# Shaping a nanobody against ketosteroid isomerase

Our target is a ketosteroid isomerase from Actinomycetes. The site we are looking at is a largely hydrophobic patch between helices, bordered by loops and a strand whose backbones offer hydrogen bonds.

Here is the target: MTTPLQTLSSYNDALAAGDMDAFVALLAPEIVWHQPGSHPLSGDHTGPGAVLDLLGGFMTASAGTFQVRPTDAPRVNGDLVALPVEFSGAREGRADLAMAGTDLFRISGGLIREVWLFSADQDVENAFWA

And here is our starting nanobody: QVQLVESGGGLVQAGGSLRLSCAVSGRTISKYTMGWFRQAPGKEREFVAGILWSGDSTYVADSAKGRFTISRDNAKNSVYLQMDSLKPEDTALYYCAAVRGFFGRNLQAVSGFDYWGQGTQVTVSS

Numbering runs sequentially along each chain, without an antibody scheme. Every structure and binding effect here, however believable, is computed rather than measured.

At the start, the binder's CDR3 loop supplies most of the interface. Its F102 rests on target M20, L52 and L55, and its F103 on target L15, L55, M59 and F66. Around them, binder R100 forms a salt bridge with target D21, while R105, L107 and Q108 hydrogen-bond to the target backbone at A17, G64 and A63, respectively.

Each design makes one or more swaps in the best binder so far, the incumbent, and is compared with it.

## 1. W53→Y/G104→N/V110→P

We begin with W53→Y/G104→N/V110→P, and the design ranks higher. Binder G104 only grazes the target, whereas N104 lies against target L15 and V68 and hydrogen-bonds to their backbones. Its neighbour F103 also gains contact with target M20 and V68. Binder Y53 just brushes target M20, and position 110 has no lasting contact either way. An amide bridging helix and strand is the likeliest explanation, though no swap is isolated. All three carry forward.

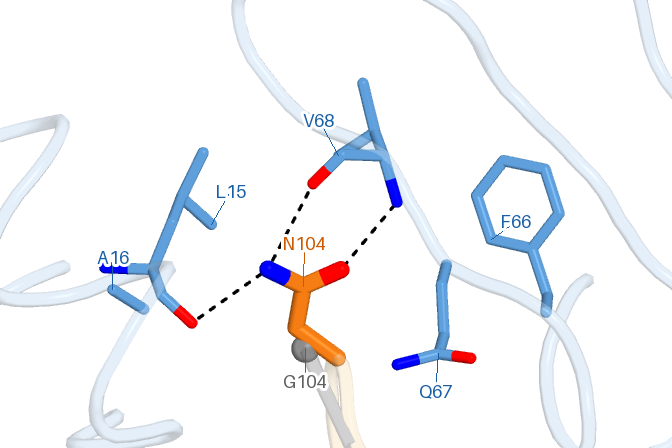
G104→N beside target L15, Q67 and V68, with the old side chain gray, the new one orange and target residues blue. Only one of the repeated predictions is pictured each time, with dashes for its possible hydrogen bonds; some don't hold up in repeat predictions, and the text doesn't count them.

## 2. N104→T/R105→I

With N104→T/R105→I, the design ranks far lower. It cannot be placed reliably on the target, so we can only reason from the incumbent. Threonine may be too short to link the backbones of target L15 and V68, and isoleucine has no side-chain donor to replace arginine's hydrogen bond to target A17.

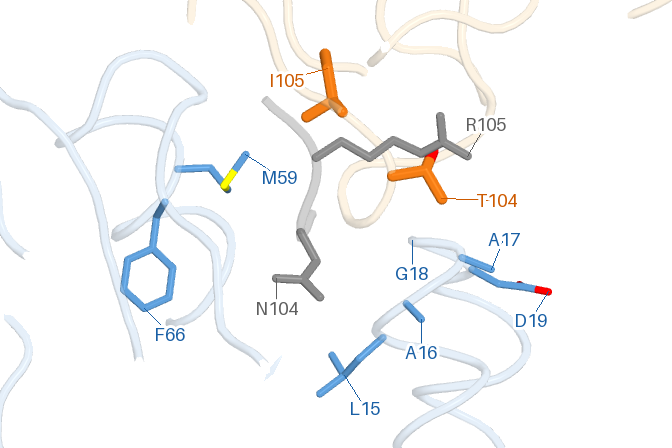
N104→T/R105→I laid onto the incumbent's pose, near target L15, A16 and A17.

## 3. N104→S/N106→D

Next comes N104→S/N106→D, which ranks far lower and leaves the binding position uncertain. Serine can hydrogen-bond, but lacks asparagine's reach. In the incumbent, N106 skims target G64, T65 and Q67, where an aspartate would find no positive partner. Either swap could be responsible.

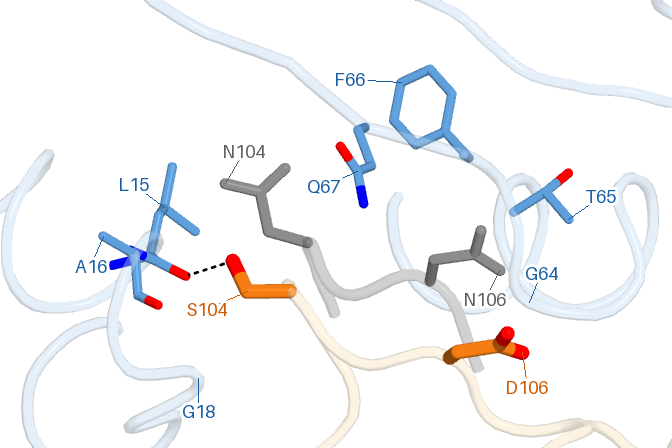
N104→S/N106→D with target L15, G64, T65 and Q67.

## 4. R100→N/F103→V/N104→V

The combination R100→N/F103→V/N104→V ranks far lower. We have no trustworthy complex to inspect, but we know what the swaps remove: the charge that pairs with target D21, the ring covering the hydrophobic patch, and the amide that reaches target L15 and V68. We cannot separate their costs.

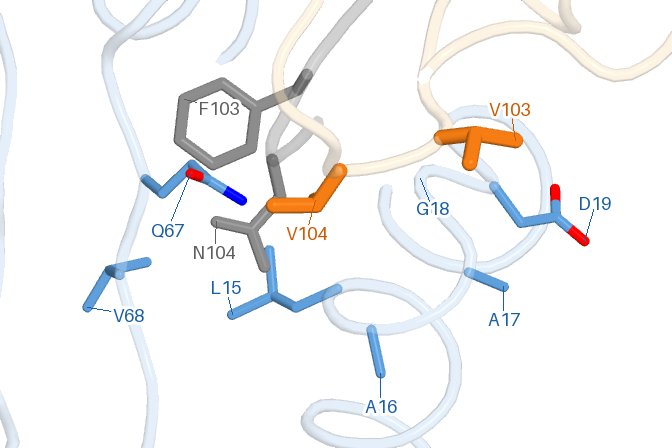
F103→V/N104→V superimposed on the incumbent's pose, near target L15, G18 and V68.

## 5. N104→I/L107→T

Now take N104→I/L107→T. This design ranks far lower, with no dependable placement. Isoleucine cannot reproduce asparagine's side-chain hydrogen bonds. Binder L107 normally leans on target M59 and G64; threonine could in principle keep the backbone bond to G64, but offers the methionine less hydrophobic surface.

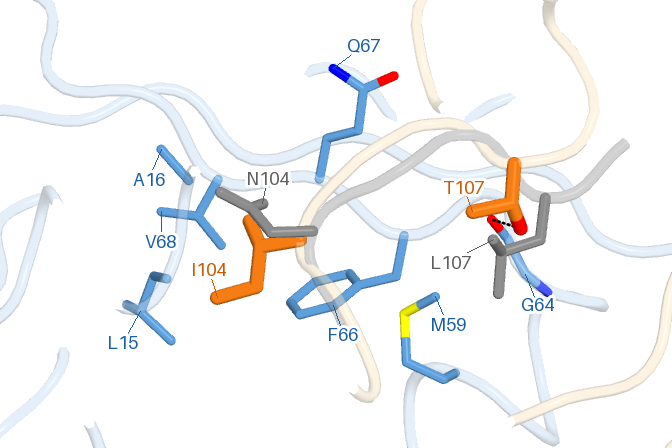
N104→I/L107→T among target L15, M59, G64 and V68.

## 6. V99→P/N104→G/Q108→R

After V99→P/N104→G/Q108→R, the binder ranks far lower, and its position is unresolved. Glycine gives up the amide's bonds, yet the starting binder docks with glycine here, so the other swaps probably contribute. Binder V99 has no stable target contact, but proline could distort the loop. Arginine might disturb the fit that Q108 has with target A63 and T65.

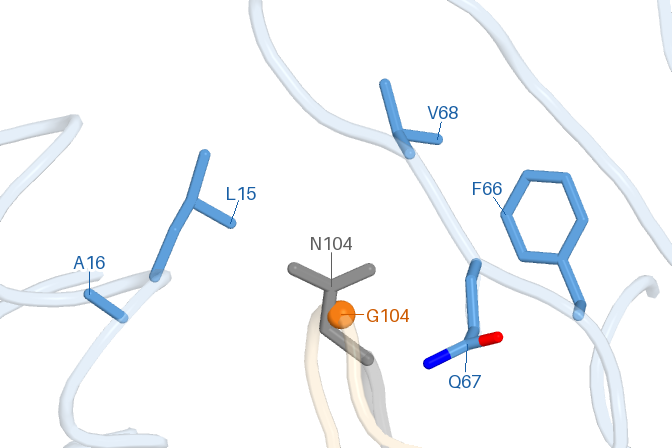
N104→G next to target L15, Q67 and V68.

## 7. F113→Y

The single swap F113→Y ranks higher and gives us a new incumbent. Neither ring makes sustained contact with the target, and the salt bridge from binder K65 to target E92 disappears. So the gain belongs to this swap, but the contacts do not explain it. Perhaps the added hydroxyl helps support the base of CDR3.

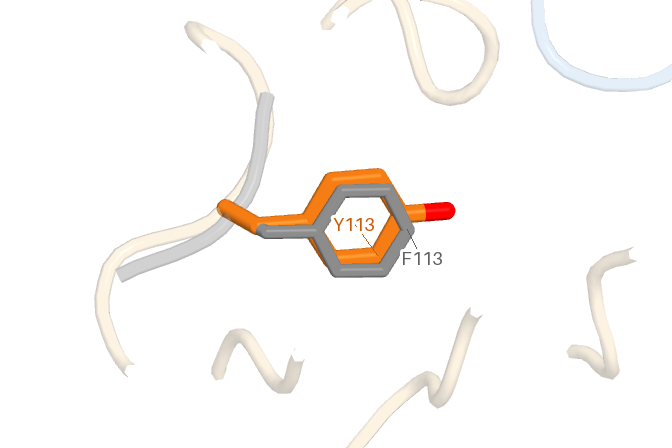
F113→Y, with no target residue near enough to draw.

## 8. F103→Y/N104→F

What about F103→Y/N104→F? It ranks far lower, and no convincing complex emerges. Judging from the incumbent, tyrosine would bring a hydroxyl among hydrophobic target residues such as L15, L55 and F66. Phenylalanine at binder position 104 would add bulk while forfeiting the hydrogen bond to target V68.

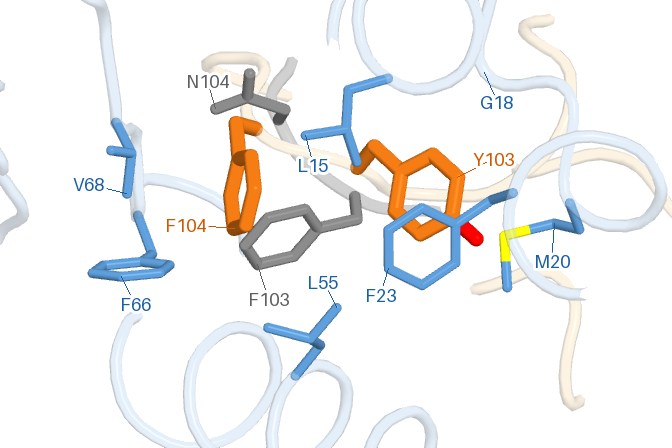
F103→Y/N104→F amid target L15, L55, F66 and V68.

## 9. G101→H/F102→W/Q108→K

G101→H/F102→W/Q108→K ranks lower than the incumbent. Histidine settles against target G18 and D19, where glycine makes little contact. Tryptophan, however, loses target L52 and L55, and lysine loses the hydrogen bond to target A63. Binder F103 trades target M59 and F66 for F23, while binder K65 regains its salt bridge and K31 loses one with target D21. The extra bulk may unsettle the hydrophobic centre.

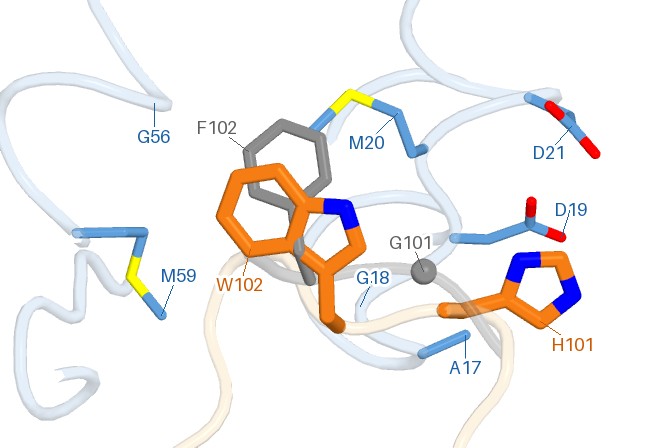
G101→H/F102→W alongside target G18, D19, M20 and M59.

## 10. F103→L/A109→E

With F103→L/A109→E, the design ranks higher, and both swaps stay. Leucine keeps target L15 and M20 but exchanges L55, M59 and F66 for G18 and F23. Binder N104 adds a backbone hydrogen bond to target Q67, and binder K65 pairs with target E92 again, although K31 loses target D21 and F102 loses target L52.

Position 109 has no persistent contact before or after. A better-seated loop around the smaller leucine is plausible, but we cannot exclude a contribution from glutamate.

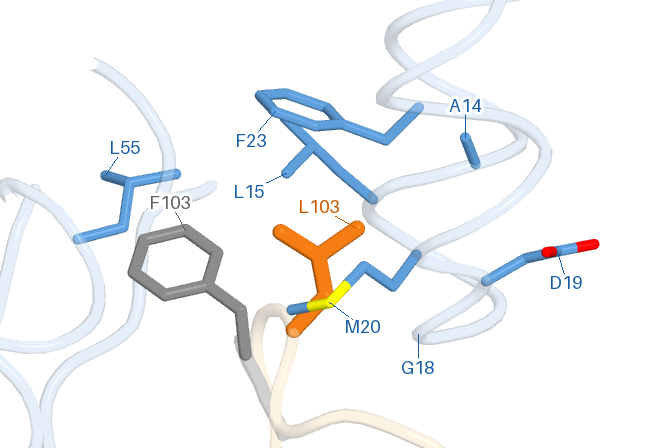
F103→L surrounded by target L15, G18, M20 and F23.

## 11. G101→D/F102→I

The pair G101→D/F102→I ranks far lower. Aspartate gains a hydrogen bond to the backbone of target M20, but isoleucine retains only target L55, giving up M20, G56 and M59. The binder shifts, rearranging its CDR2 contacts and breaking the bond from its S57 to target T60. The new hydrogen bond apparently cannot make up for all this.

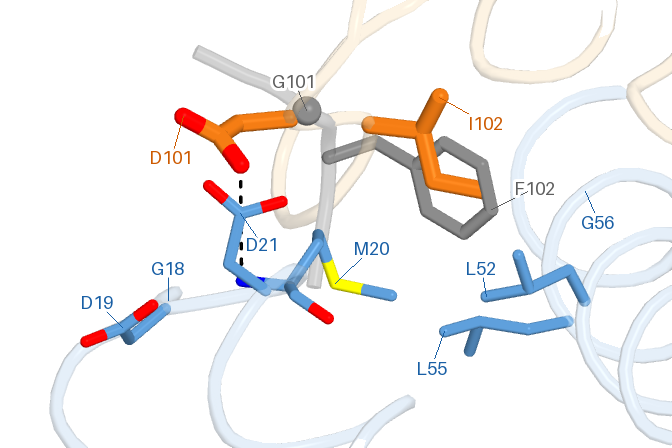
G101→D/F102→I near target M20, L55 and G56.

## 12. G101→T/L103→M

G101→T/L103→M produces a design that ranks far lower. Threonine hydrogen-bonds to the backbone of target G18, while methionine leaves target G18, M20 and F23 for L55, M59, F66 and V68. Binder F102 moves off target G56 and M59 toward L15, G18 and D19. Since methionine's contacts resemble those of the earlier F103, the displaced F102 may be the greater problem.

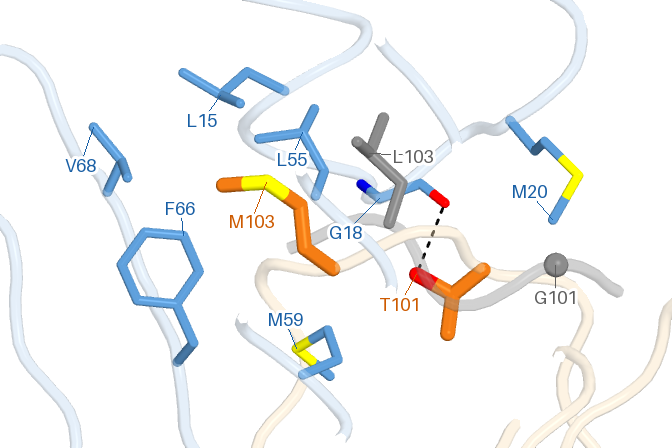
G101→T/L103→M with target G18, L55, M59 and F66.

## 13. Y53→N/L103→I

Y53→N/L103→I ranks about level with the incumbent, which we keep. Binder Y53 by now sits against target M20, whereas asparagine hardly reaches it. Isoleucine preserves target G18, M20 and F23, losing L15 and adding D19 and L55. This suggests that another branched hydrophobic side chain fits, although the swaps could be offsetting each other.

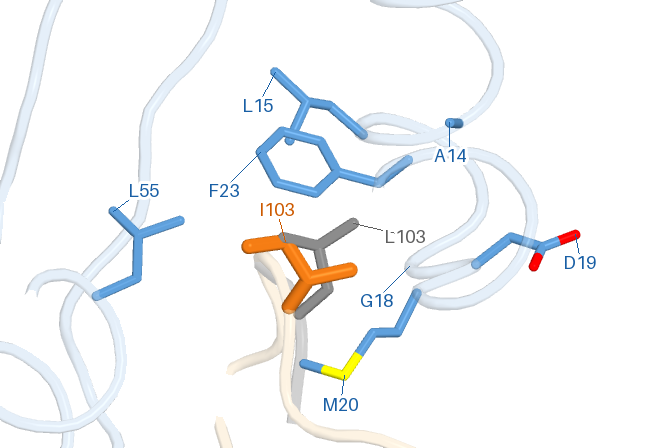
L103→I facing target G18, M20, F23 and L55.

## 14. S57→E

On its own, S57→E leaves the ranking essentially unchanged and is not carried forward. Serine hydrogen-bonds to target T60; glutamate stays in contact without that bond. We can infer that the bond is dispensable, or that the longer side chain compensates.

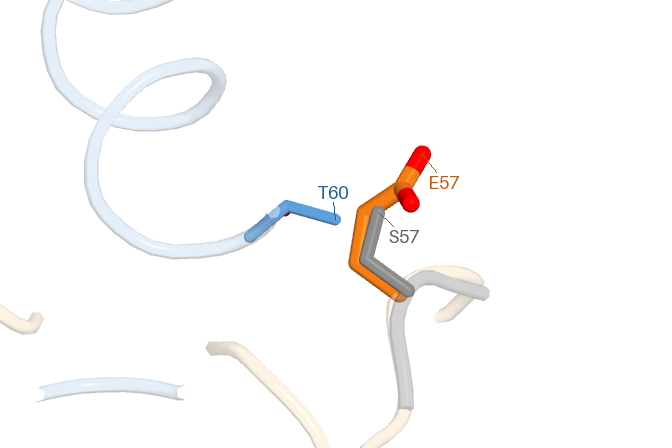
S57→E beside target T60.

## 15. Y59→F/R105→W

Turning to Y59→F/R105→W, we find it ranks far lower and cannot be positioned with confidence. Phenylalanine keeps the ring that meets target A63 and G64, dropping only the hydroxyl. Tryptophan puts a rigid ring system where flexible, charged arginine bonds to the backbone of target A17. That looks more disruptive, but neither swap is tested alone.

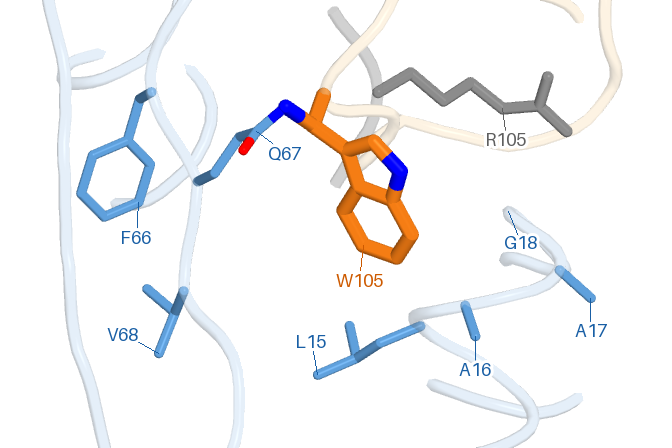
R105→W near target A16, A17 and G18.

## 16. Y59→I/L103→K/L107→R

The design carrying Y59→I/L103→K/L107→R ranks far lower. Lysine abandons target L15, M20 and F23 to lie along A16, A17 and G18. Arginine keeps the backbone bond with target G64 but loses M59, and isoleucine holds only target A63. Binder N104 also loses its bonds to target L15 and Q67. Charged side chains seem poorly suited to this hydrophobic surface.

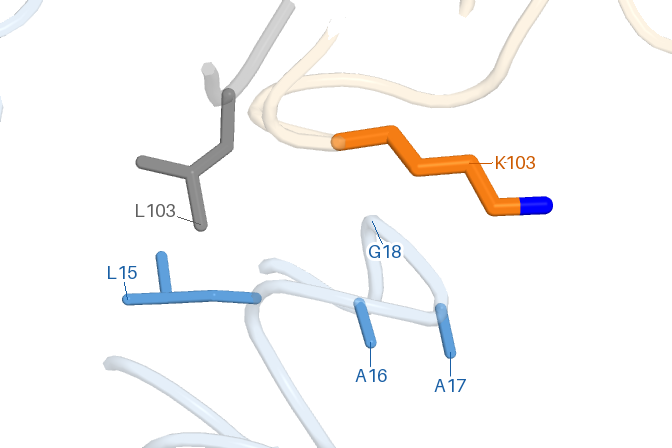
L103→K near target L15, A16, A17 and G18, with the old binder laid onto the new pose.

## 17. Y59→R/N104→Y

Y59→R/N104→Y ranks far lower, with no reliable docking arrangement. Tyrosine is probably too large for the space where asparagine links target L15 and V68. Arginine also replaces the ring lying over target A63 and G64, so both swaps may matter.

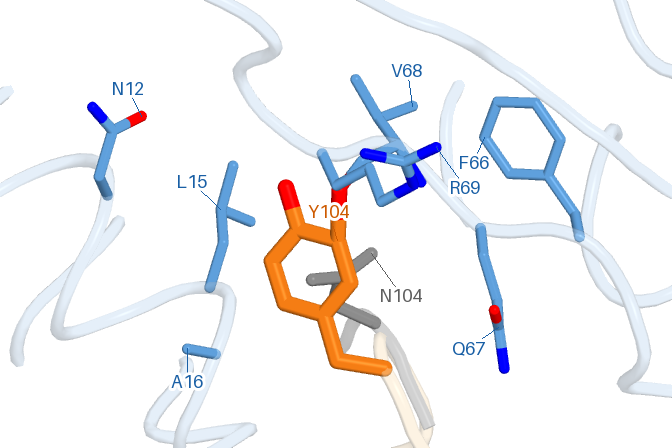
N104→Y among target L15, Q67 and V68.

## What this target wants

The overall best is design 10, which carries W53→Y/F103→L/G104→N/A109→E/V110→P/F113→Y. It ranks far higher than the start, and its interface is predicted with confidence.

Its sequence is: QVQLVESGGGLVQAGGSLRLSCAVSGRTISKYTMGWFRQAPGKEREFVAGILYSGDSTYVADSAKGRFTISRDNAKNSVYLQMDSLKPEDTALYYCAAVRGFLNRNLQEPSGYDYWGQGTQVTVSS

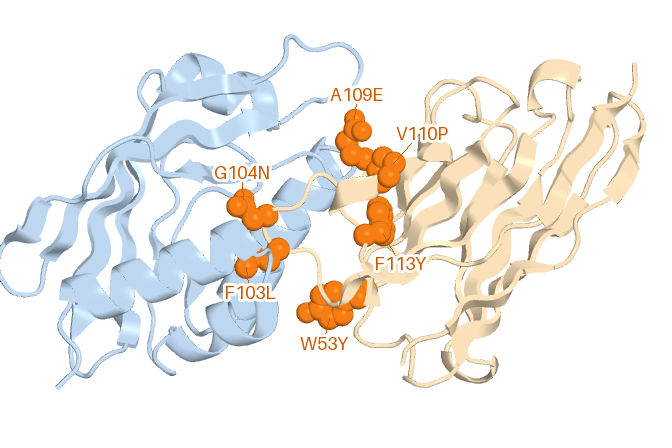
The final complex, with the target pale blue, the binder pale orange and side chains that differ from the start as orange spheres.

The predictions favor a hydrophobic centre in CDR3. That means phenylalanine at binder position 102, spanning target M20, L55, G56 and M59; leucine, or perhaps isoleucine, at 103 against target M20 and F23; and leucine at 107 over target M59.

Around that centre, they favor hydrogen bonds to the target's backbone, especially from asparagine at 104 to target L15 and V68. Every design replacing it ranks far lower, though always with other swaps alongside. The best design also retains R105, Q108, the R100 salt bridge with target D21, and CDR2 support from L52, Y53 and Y59. Away from the interface, tyrosine is preferred to phenylalanine at 113.

For predicted binding, the things to avoid appear to be charge at 103 or 107, larger residues in place of glycine at 101, and giving up F102 or N104. Those lessons come from combined swaps, so hold them with some caution. There seems to be more freedom at binder position 57, and possibly at 53.